User: The target is the chaperone modulatory protein CbpM from Rhodospirillales, and the binder is a 65-residue minibinder.

Target sequence: MDRNDMDQHGARWRTEEVLATCRRVSSAQLTVWVERHWLRPRHEGTGFVFSAADMARLELICDLREDLALDDEAMPVVLSLLDTVYGLRRRLRVLAEAIGDLPPEARYLLQDELRKREEKEE

Starting binder: MDLDKLSDKEMLILGIVLSNPQFGVDSESYKKVKKLMKAYNKNGKLSDEEKKEVKEIIKDVFSKI

Structure prediction before any mutation:
């Protein structure tokens, strides 16, 4: 791992490496889950490359199936909710960073206005 | 919110979705929810204390969004 010593494999797992790392999934299952878009690895050349995010998602799918007995019909709904929540959190983080880049007085006035609007929502 | 109307399974799904760091170091909340999922798998339900724990995690994570 030449770019990041803190993450020996954090950027890239090929299919065989995924199967060796996560023994809760078979090759056949992994193929089906990619086809169903439950997992969305990057296609590079002749195969797929899984990121750290893809590996975390794989573990989550396994946890949901094993610990909560989530069936194939419910899985895409839950994963869609995960994606929606993640997207909203990311957008809020970007907005917060943009607010933090404002001049201090502008930031203060905006934060004061937001507080007032929260009070109106009761 | 309406957490008292959710089943144990529904609460756990909500908890794991909201606390999921997705692509980084596991958060304490995420690890706690995973442990509660395993307890649910073993016992078929959550105890009253476990239910309170899940609800607290959900409220805490939701306040941070």
């Amino acid at each position: 791992m030449d770019r990041n010593d803190m993450d020996q494999h954090g950027a890239r797992w090929r299919t065989e490496e995924v199967l060796a790392t996560c023994r809760r999934v078979s090759s056949a299952q992994l193929t089906v889950w990619v086809e169903r878009h439950w997992l969305r690895p990057r296609h590079e050349g002749t195969g797929f490359v899984f990121s750290a995010a893809d590996m975390a998602r794989l573990e989550l799918i396994c946890d949901l199936r094993e610990d909560l007995a989530l069936d194939d019909e419910a899985m895409p709904v839950v994963l869609s909710l995960l994606d929606t929540v993640y997207g909203l959190r990311r957008r809020l983080r970007v907005l917060a960073e943009a607010i933090g880049d404002l001049p201090p007085e502008a930031r203060y006035l905006l934060q004061d206005e937001l507080r007032k609007r929260e009070e109106k929502e009761e | 919110m309406d957490l008292d109307k959710l089943s144990d399974k529904e609460m756990l799904i909500l908890g794991i979705v909201l606390s999921n760091p997705q692509f980084g170091v596991d958060s304490e909340s995420y690890k706690k929810v995973k442990k509660l999922m395993k307890a649910y798998n073993k016992n078929g339900k959550l105890s009253d204390e476990e239910k309170k724990e899940v609800k607290e995690i959900i409220k805490d994570v939701f306040s941070k969004i």

What does the site look like?

Reply: It is mostly helical. Target Leu60, Leu64, Leu68, Val78, Leu81, Leu82, Val85 and Tyr86 form a hydrophobic surface, bordered by acidic Asp63 and Asp67 and basic Arg89. The binder's first helix lies along the hydrophobic part, while its second faces the aspartates and Leu68. All structures here are modeled, so every effect on binding is a prediction rather than a measurement.

User: Is the binder substitution Y30K expected to be affinity-enhancing or affinity-reducing?

Reply: Expected to be strongly reducing. Binder Tyr30, in the second helix, only grazes target Leu60 and Asp63, yet with lysine the binder has no reliable placement. A positive charge near an aspartate looks attractive, but the ring may matter more than its light contacts suggest.

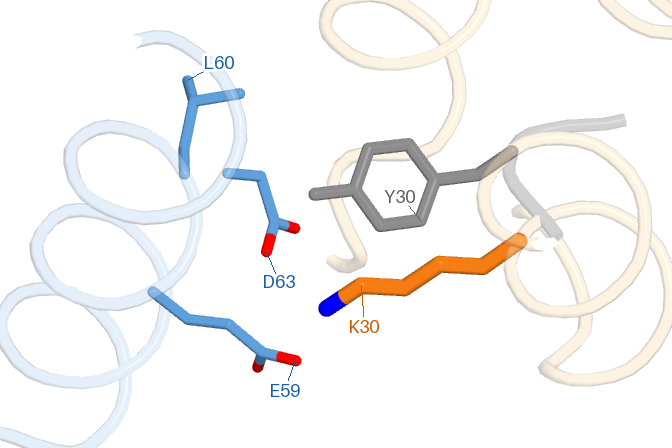
Y30K beside target Glu59, Leu60 and Asp63, with the old side chain gray, the new one orange and target residues blue. Throughout, dashed lines are the polar contacts of just the one model drawn; some don't hold up in repeat predictions, and the text doesn't count them.

User: Gain, loss or no change from L12Y+Y40I?

Reply: A large predicted loss. Binder Leu12 and Tyr40, one on each helix, both rest against target Leu68, and the new design has no dependable binding position. Enlarging one and shrinking the other may spoil the fit around that leucine, though neither can be blamed alone.

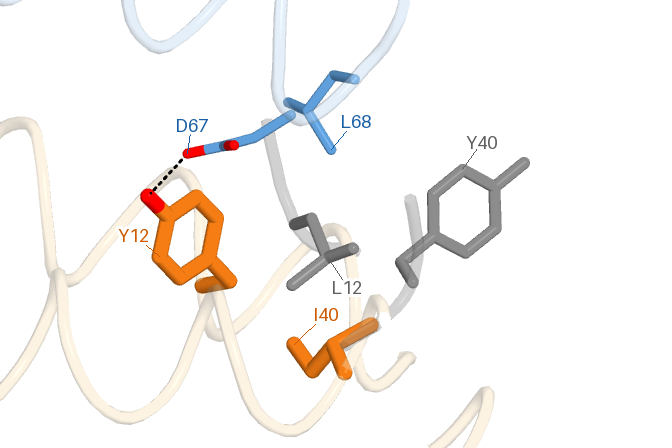
L12Y+Y40I with target Asp67 and Leu68.

User: Does I16T+L18S hurt binding?

Reply: Yes, it is predicted to hurt. In the first helix, binder Ile16 meets target Leu60, while binder Leu18 touches target Val85 and makes a backbone hydrogen bond to Arg89. The variant's docking is uncertain. Small hydroxyl-bearing side chains probably cover this greasy surface less well.

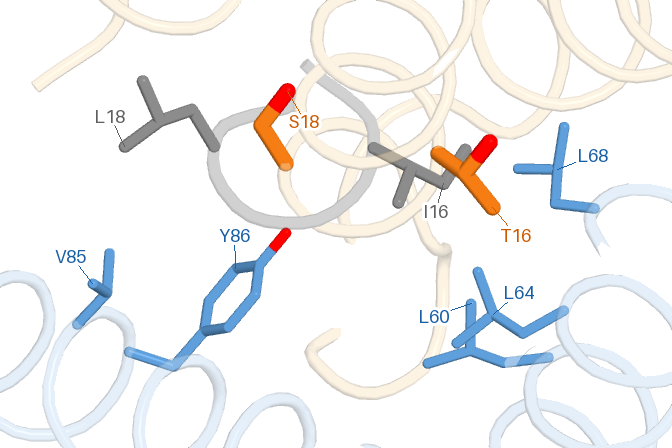
I16T+L18S with target Leu60, Leu64, Leu68, Val85 and Tyr86.

User: Does V17M bring about stronger binding than the best design so far?

Reply: No, predicted binding weakens relative to the starting design. Binder Val17 nestles among target Leu81, Leu82 and Val85, and no clear arrangement emerges with methionine. Both are hydrophobic, so the longer, more flexible chain may simply be a poorer shape for this spot.

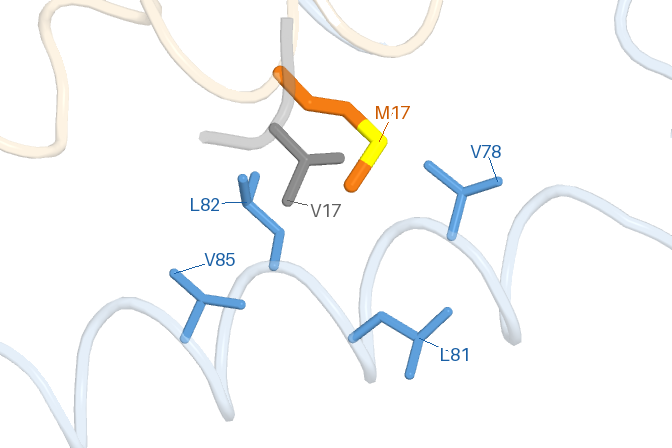
V17M among target Val78, Leu81, Leu82 and Val85.

User: Would N41D disrupt binding to the target?

Reply: Yes, modeled binding suffers. Binder Asn41, in the second helix, lies against target Asp67. Aspartate keeps nearly the same shape but adds a negative charge, so repulsion is a plausible cause, although the new complex is too uncertain to show it.

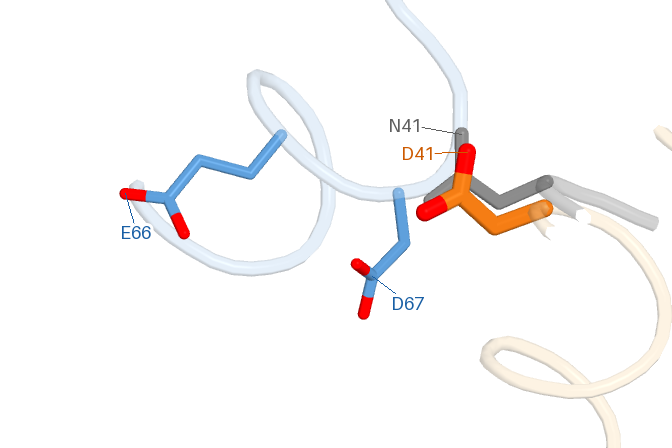
N41D near target Glu66 and Asp67.

User: Is Y30F+K38L expected to enhance or reduce affinity?

Reply: Expected to reduce it. Binder Tyr30 loses its hydroxyl near target Asp63, and leucine cannot reproduce the salt bridge from binder Lys38 to target Asp67. The design finds no convincing position, and either missing polar group could contribute.

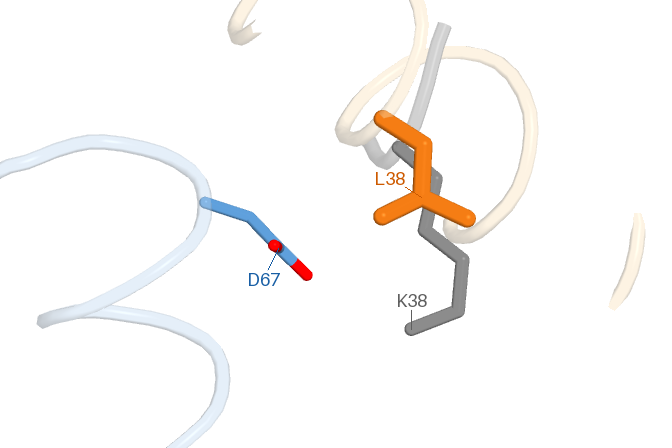
The K38L substitution beside target Asp67.

User: Gain, loss or no change from N20E+K34L?

Reply: A large loss in computed binding. Binder Asn20 contacts target Leu82, and binder Lys34 forms a salt bridge with target Asp63. The new contacts cannot be read reliably, but the pair puts a charge beside a hydrophobic residue and removes one from beside an acid. Both could be costly.

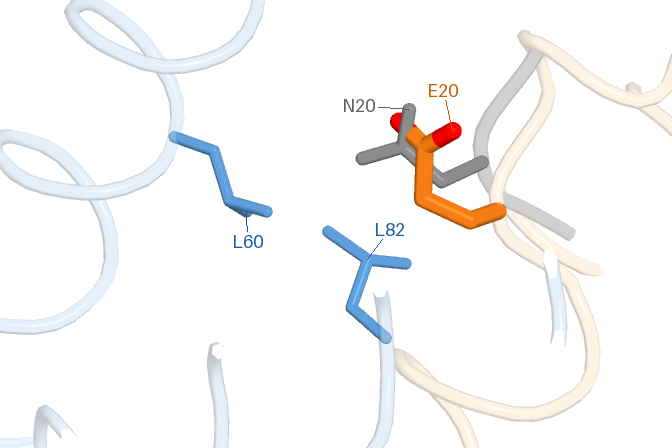
The N20E substitution near target Leu60 and Leu82.

User: Does K9R+N41Y hurt binding?

Reply: Yes, badly, according to the prediction. Binder Lys9, in the first helix, leans on target Leu68 and hydrogen-bonds to its backbone, while binder Asn41 touches neighboring Asp67 on the target. No trustworthy complex results. Two bulkier residues might crowd this edge, but their effects cannot be separated.

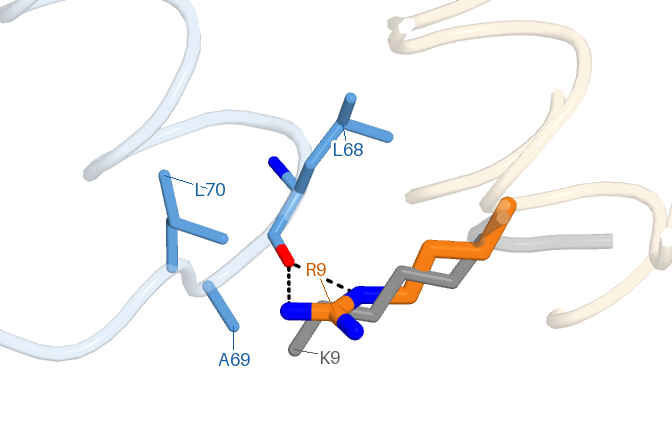
The K9R substitution with target Leu68, Ala69 and Leu70.

User: Does K9Y give stronger binding than the best design so far?

Reply: No; predicted binding about matches the starting design, which is kept. Binder Tyr9 preserves both the packing and the hydrogen bond to the backbone of target Leu68, suggesting that a positive charge is dispensable here. Elsewhere, binder Lys34 settles against target Asp63 but nears the like charge of Arg24, and binder Val17 loses target Val85.

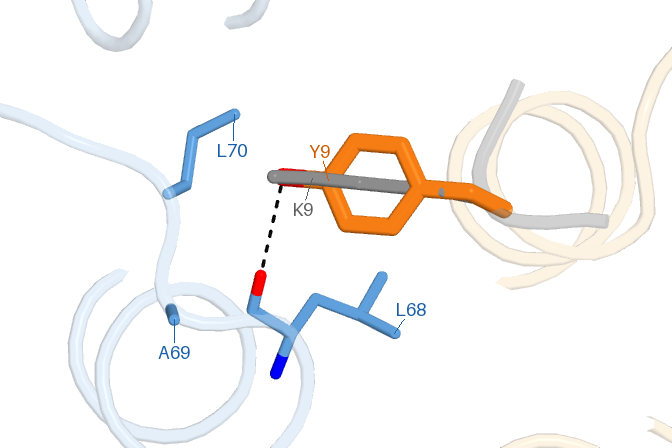
K9Y with target Leu68, Ala69 and Leu70.

User: Would K9H disrupt binding?

Reply: Yes, binding is expected to weaken, and the binder's placement becomes doubtful. Since tyrosine is tolerated, lost charge alone is an unlikely explanation. Histidine may be too short to reach the backbone of target Leu68 as lysine and tyrosine do.

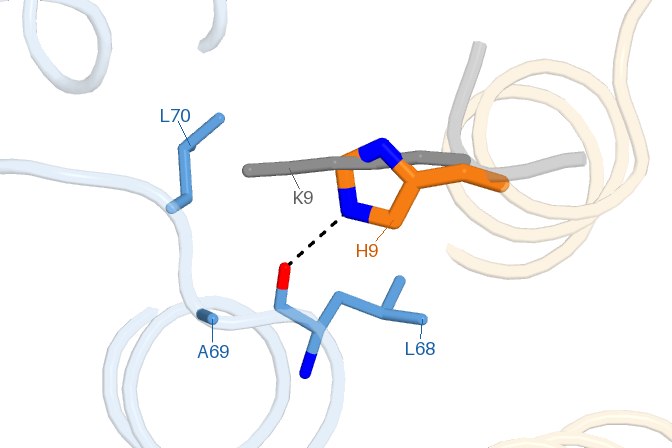
K9H with target Leu68, Ala69 and Leu70.

User: Is I13W expected to be affinity-enhancing or affinity-reducing?

Reply: Expected to be sharply reducing. Binder Ile13, in the first helix, fits against target Val78, whereas the tryptophan design has no well-defined bound position. The broad double ring probably needs more room than this hydrophobic patch offers.

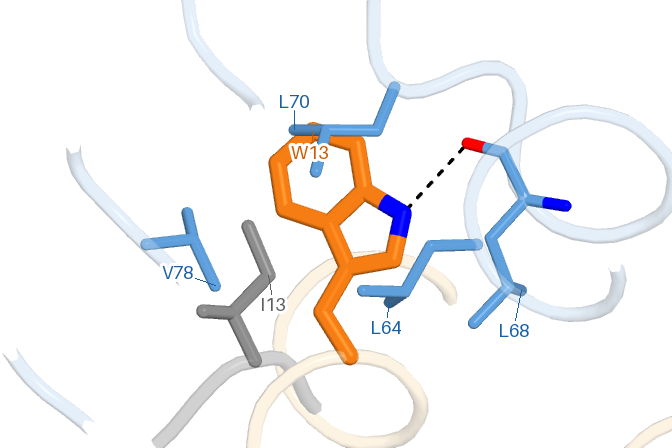
I13W among target Leu64, Leu68, Leu70 and Val78.

User: Gain, loss or no change from Q22W?

Reply: A large predicted loss. Binder Gln22, late in the first helix, lies against target Leu82 and Tyr86. Those neighbors might seem to welcome an aromatic ring, but the variant cannot be placed with confidence. Excess bulk is one possibility, which the contacts do not establish.

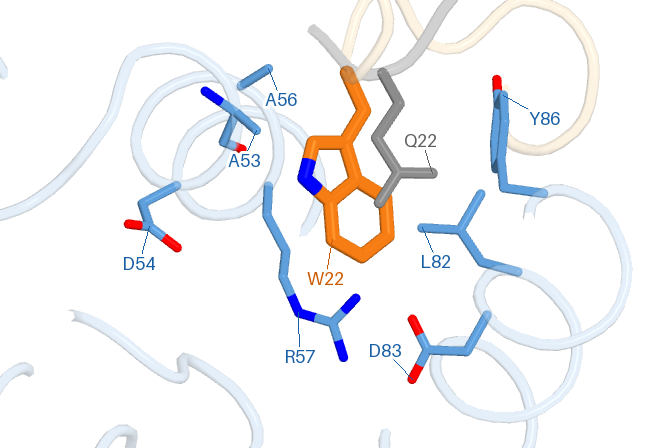
Q22W with nearby target residues including Arg57, Leu82, Asp83 and Tyr86.

User: Does K34E+M37F hurt binding?

Reply: Yes, modeled binding falls steeply, leaving no credible docking. Glutamate turns binder Lys34's salt bridge with target Asp63 into a likely repulsion. Binder Met37 spreads across target Asp63, Leu64, Asp67 and Leu68, a contour a rigid ring may follow poorly. This pair alone cannot divide the blame.

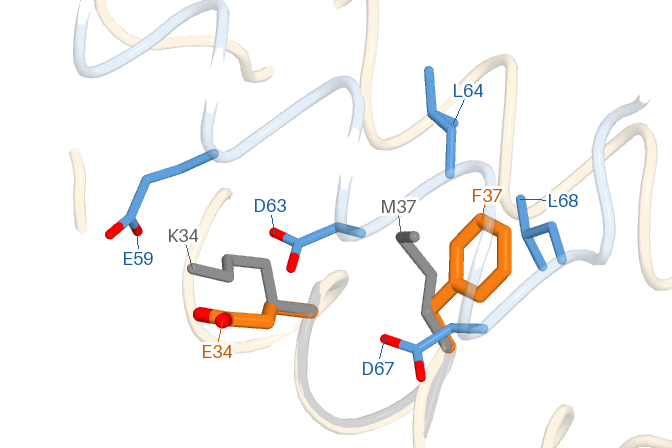
K34E+M37F laid onto the earlier design's pose, with target Glu59, Asp63, Leu64, Asp67 and Leu68.

User: Does Q22Y+Y30A bring about stronger binding than the best design so far?

Reply: No, predicted binding is far weaker than that of the starting design, and the interface is unresolved. Binder position 22 again puts a ring by target Leu82 and Tyr86, while position 30 loses its ring near target Leu60 and Asp63. These changes echo Q22W and Y30K, so either could be responsible.

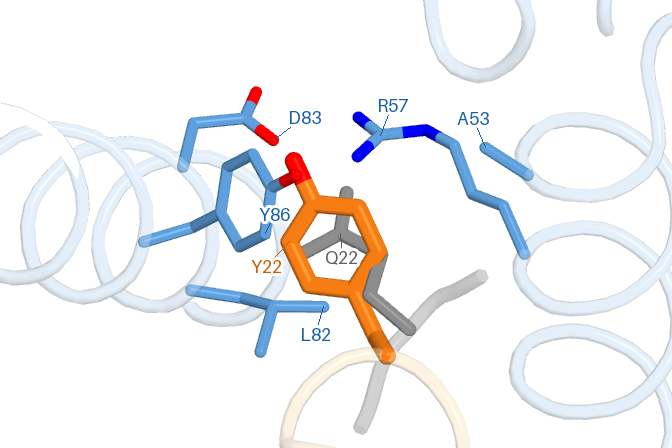
The Q22Y substitution with target Ala53, Arg57, Leu82, Asp83 and Tyr86.

User: Would N20H+P21V disrupt binding to the target?

Reply: No, it greatly enhances predicted binding, and this becomes the best design so far. Where binder Asn20 touches only target Leu82, His20 also lies against Ala56 and Leu60 and hydrogen-bonds to the Ala56 backbone. Binder Pro21 has no consistent partner, but Val21 meets target Leu82, Val85, Tyr86 and Arg89. Elsewhere, binder Val25 gains target Ala56 and Glu59, and binder Tyr30 settles onto target Leu60, although binder Val17 loses target Val85.

Histidine offers a flat packing surface together with hydrogen bonding. Valine adds branched hydrophobic surface and restores the backbone NH that proline lacks. Together they plausibly seat this end of the first helix better, but neither can take sole credit.

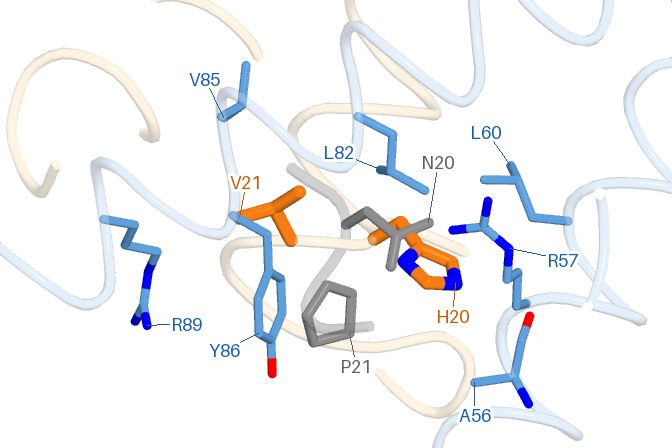
N20H+P21V with target Ala56, Arg57, Leu60, Leu82, Val85, Tyr86 and Arg89.

User: Added to that design, is K31Q expected to enhance or reduce affinity?

Reply: Expected to enhance it, so it is carried forward too. Neither lysine nor glutamine at this second-helix position keeps a contact with the target. Elsewhere, binder Ile13, Tyr30 and Lys34 gain packing against target Leu68, Asp63 and Asp67, respectively. Meanwhile the binder gives up Lys9's hydrogen bond to target Leu68, Val21's contact with target Leu82 and Lys38's salt bridge to target Asp67. The benefit appears indirect, and these mixed changes do not clearly explain it.

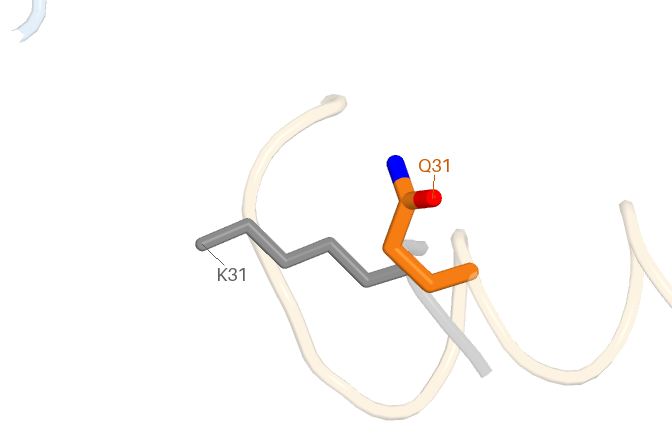
K31Q, with no target residue close enough to be drawn.

User: Gain, loss or no change from M37F on that background?

Reply: A large predicted loss, so methionine stays. Binder Met37 touches target Asp63, Asp67 and Leu68, while Phe37 keeps only Leu68. Binder Lys9 and Ile13 also lose target Leu68, and binder Ile16 loses target Leu60. Binder Val21 gains a backbone hydrogen bond to target Arg89, but binder Asp26 approaches the like charge of target Glu59. The stiff ring seems to unsettle the packing of both helices.

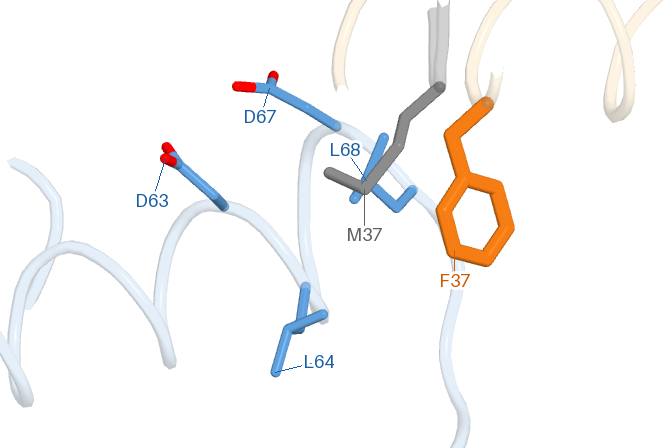
M37F with target Asp63, Leu64, Asp67 and Leu68.

User: Does I13Y hurt binding?

Reply: Yes, computed binding drops far below that of the best design so far. Binder Ile13 contacts both target Leu68 and Val78 in that design, and tyrosine leaves no reliable bound arrangement. As with tryptophan, a large ring probably overfills the space.

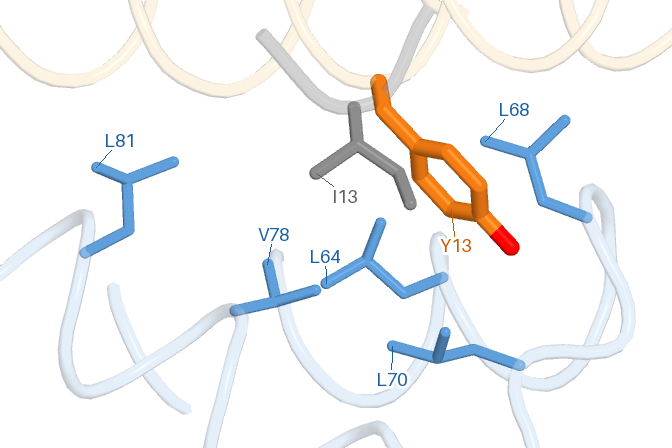
I13Y among target Leu64, Leu68, Leu70, Val78 and Leu81.

User: Which design is best overall?

Reply: The one carrying N20H+P21V+K31Q, which is predicted to bind far better than the start and has a confidently modeled interface.

Final binder: MDLDKLSDKEMLILGIVLSHVQFGVDSESYQKVKKLMKAYNKNGKLSDEEKKEVKEIIKDVFSKI

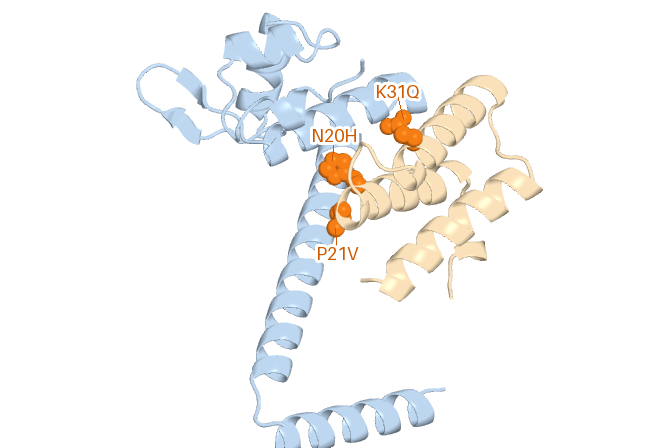
The whole final complex, with the target pale blue, the binder pale orange and side chains that differ from the start as orange spheres.

User: What does this target want from a binder?

Reply: The predictions favor aliphatic side chains along the first helix: binder Ile13 against target Leu68 and Val78, Ile16 against Leu60, Val17 against Leu81 and Leu82, and Leu18 against Val85. They also favor binder His20 and Val21 together. In the final model, histidine hydrogen-bonds to target Tyr86 and the Ala56 backbone, while valine covers target Val85, Tyr86 and Arg89. Binder Gln22 adds a hydrogen bond to that arginine.

On the second helix, they favor keeping binder Tyr30 and Lys34, which give target Asp63 a hydrogen bond and a salt bridge, and flexible Met37 across target Asp63, Asp67 and Leu68. Binder Tyr40 covers target Leu68, and binder Lys38 and Asn41 flank target Asp67. Glutamine is preferred to lysine at binder position 31 for unclear reasons, and position 9 accepts lysine or tyrosine in the starting design, but histidine less well.

The predictions argue against large rings at binder positions 13, 22 and 37, methionine at 17, lysine at 30 and acidic residues facing the target's aspartates. Evidence against small polar residues at 16 and 18, or against replacing Lys34 and Lys38, comes only from paired substitutions and is less certain.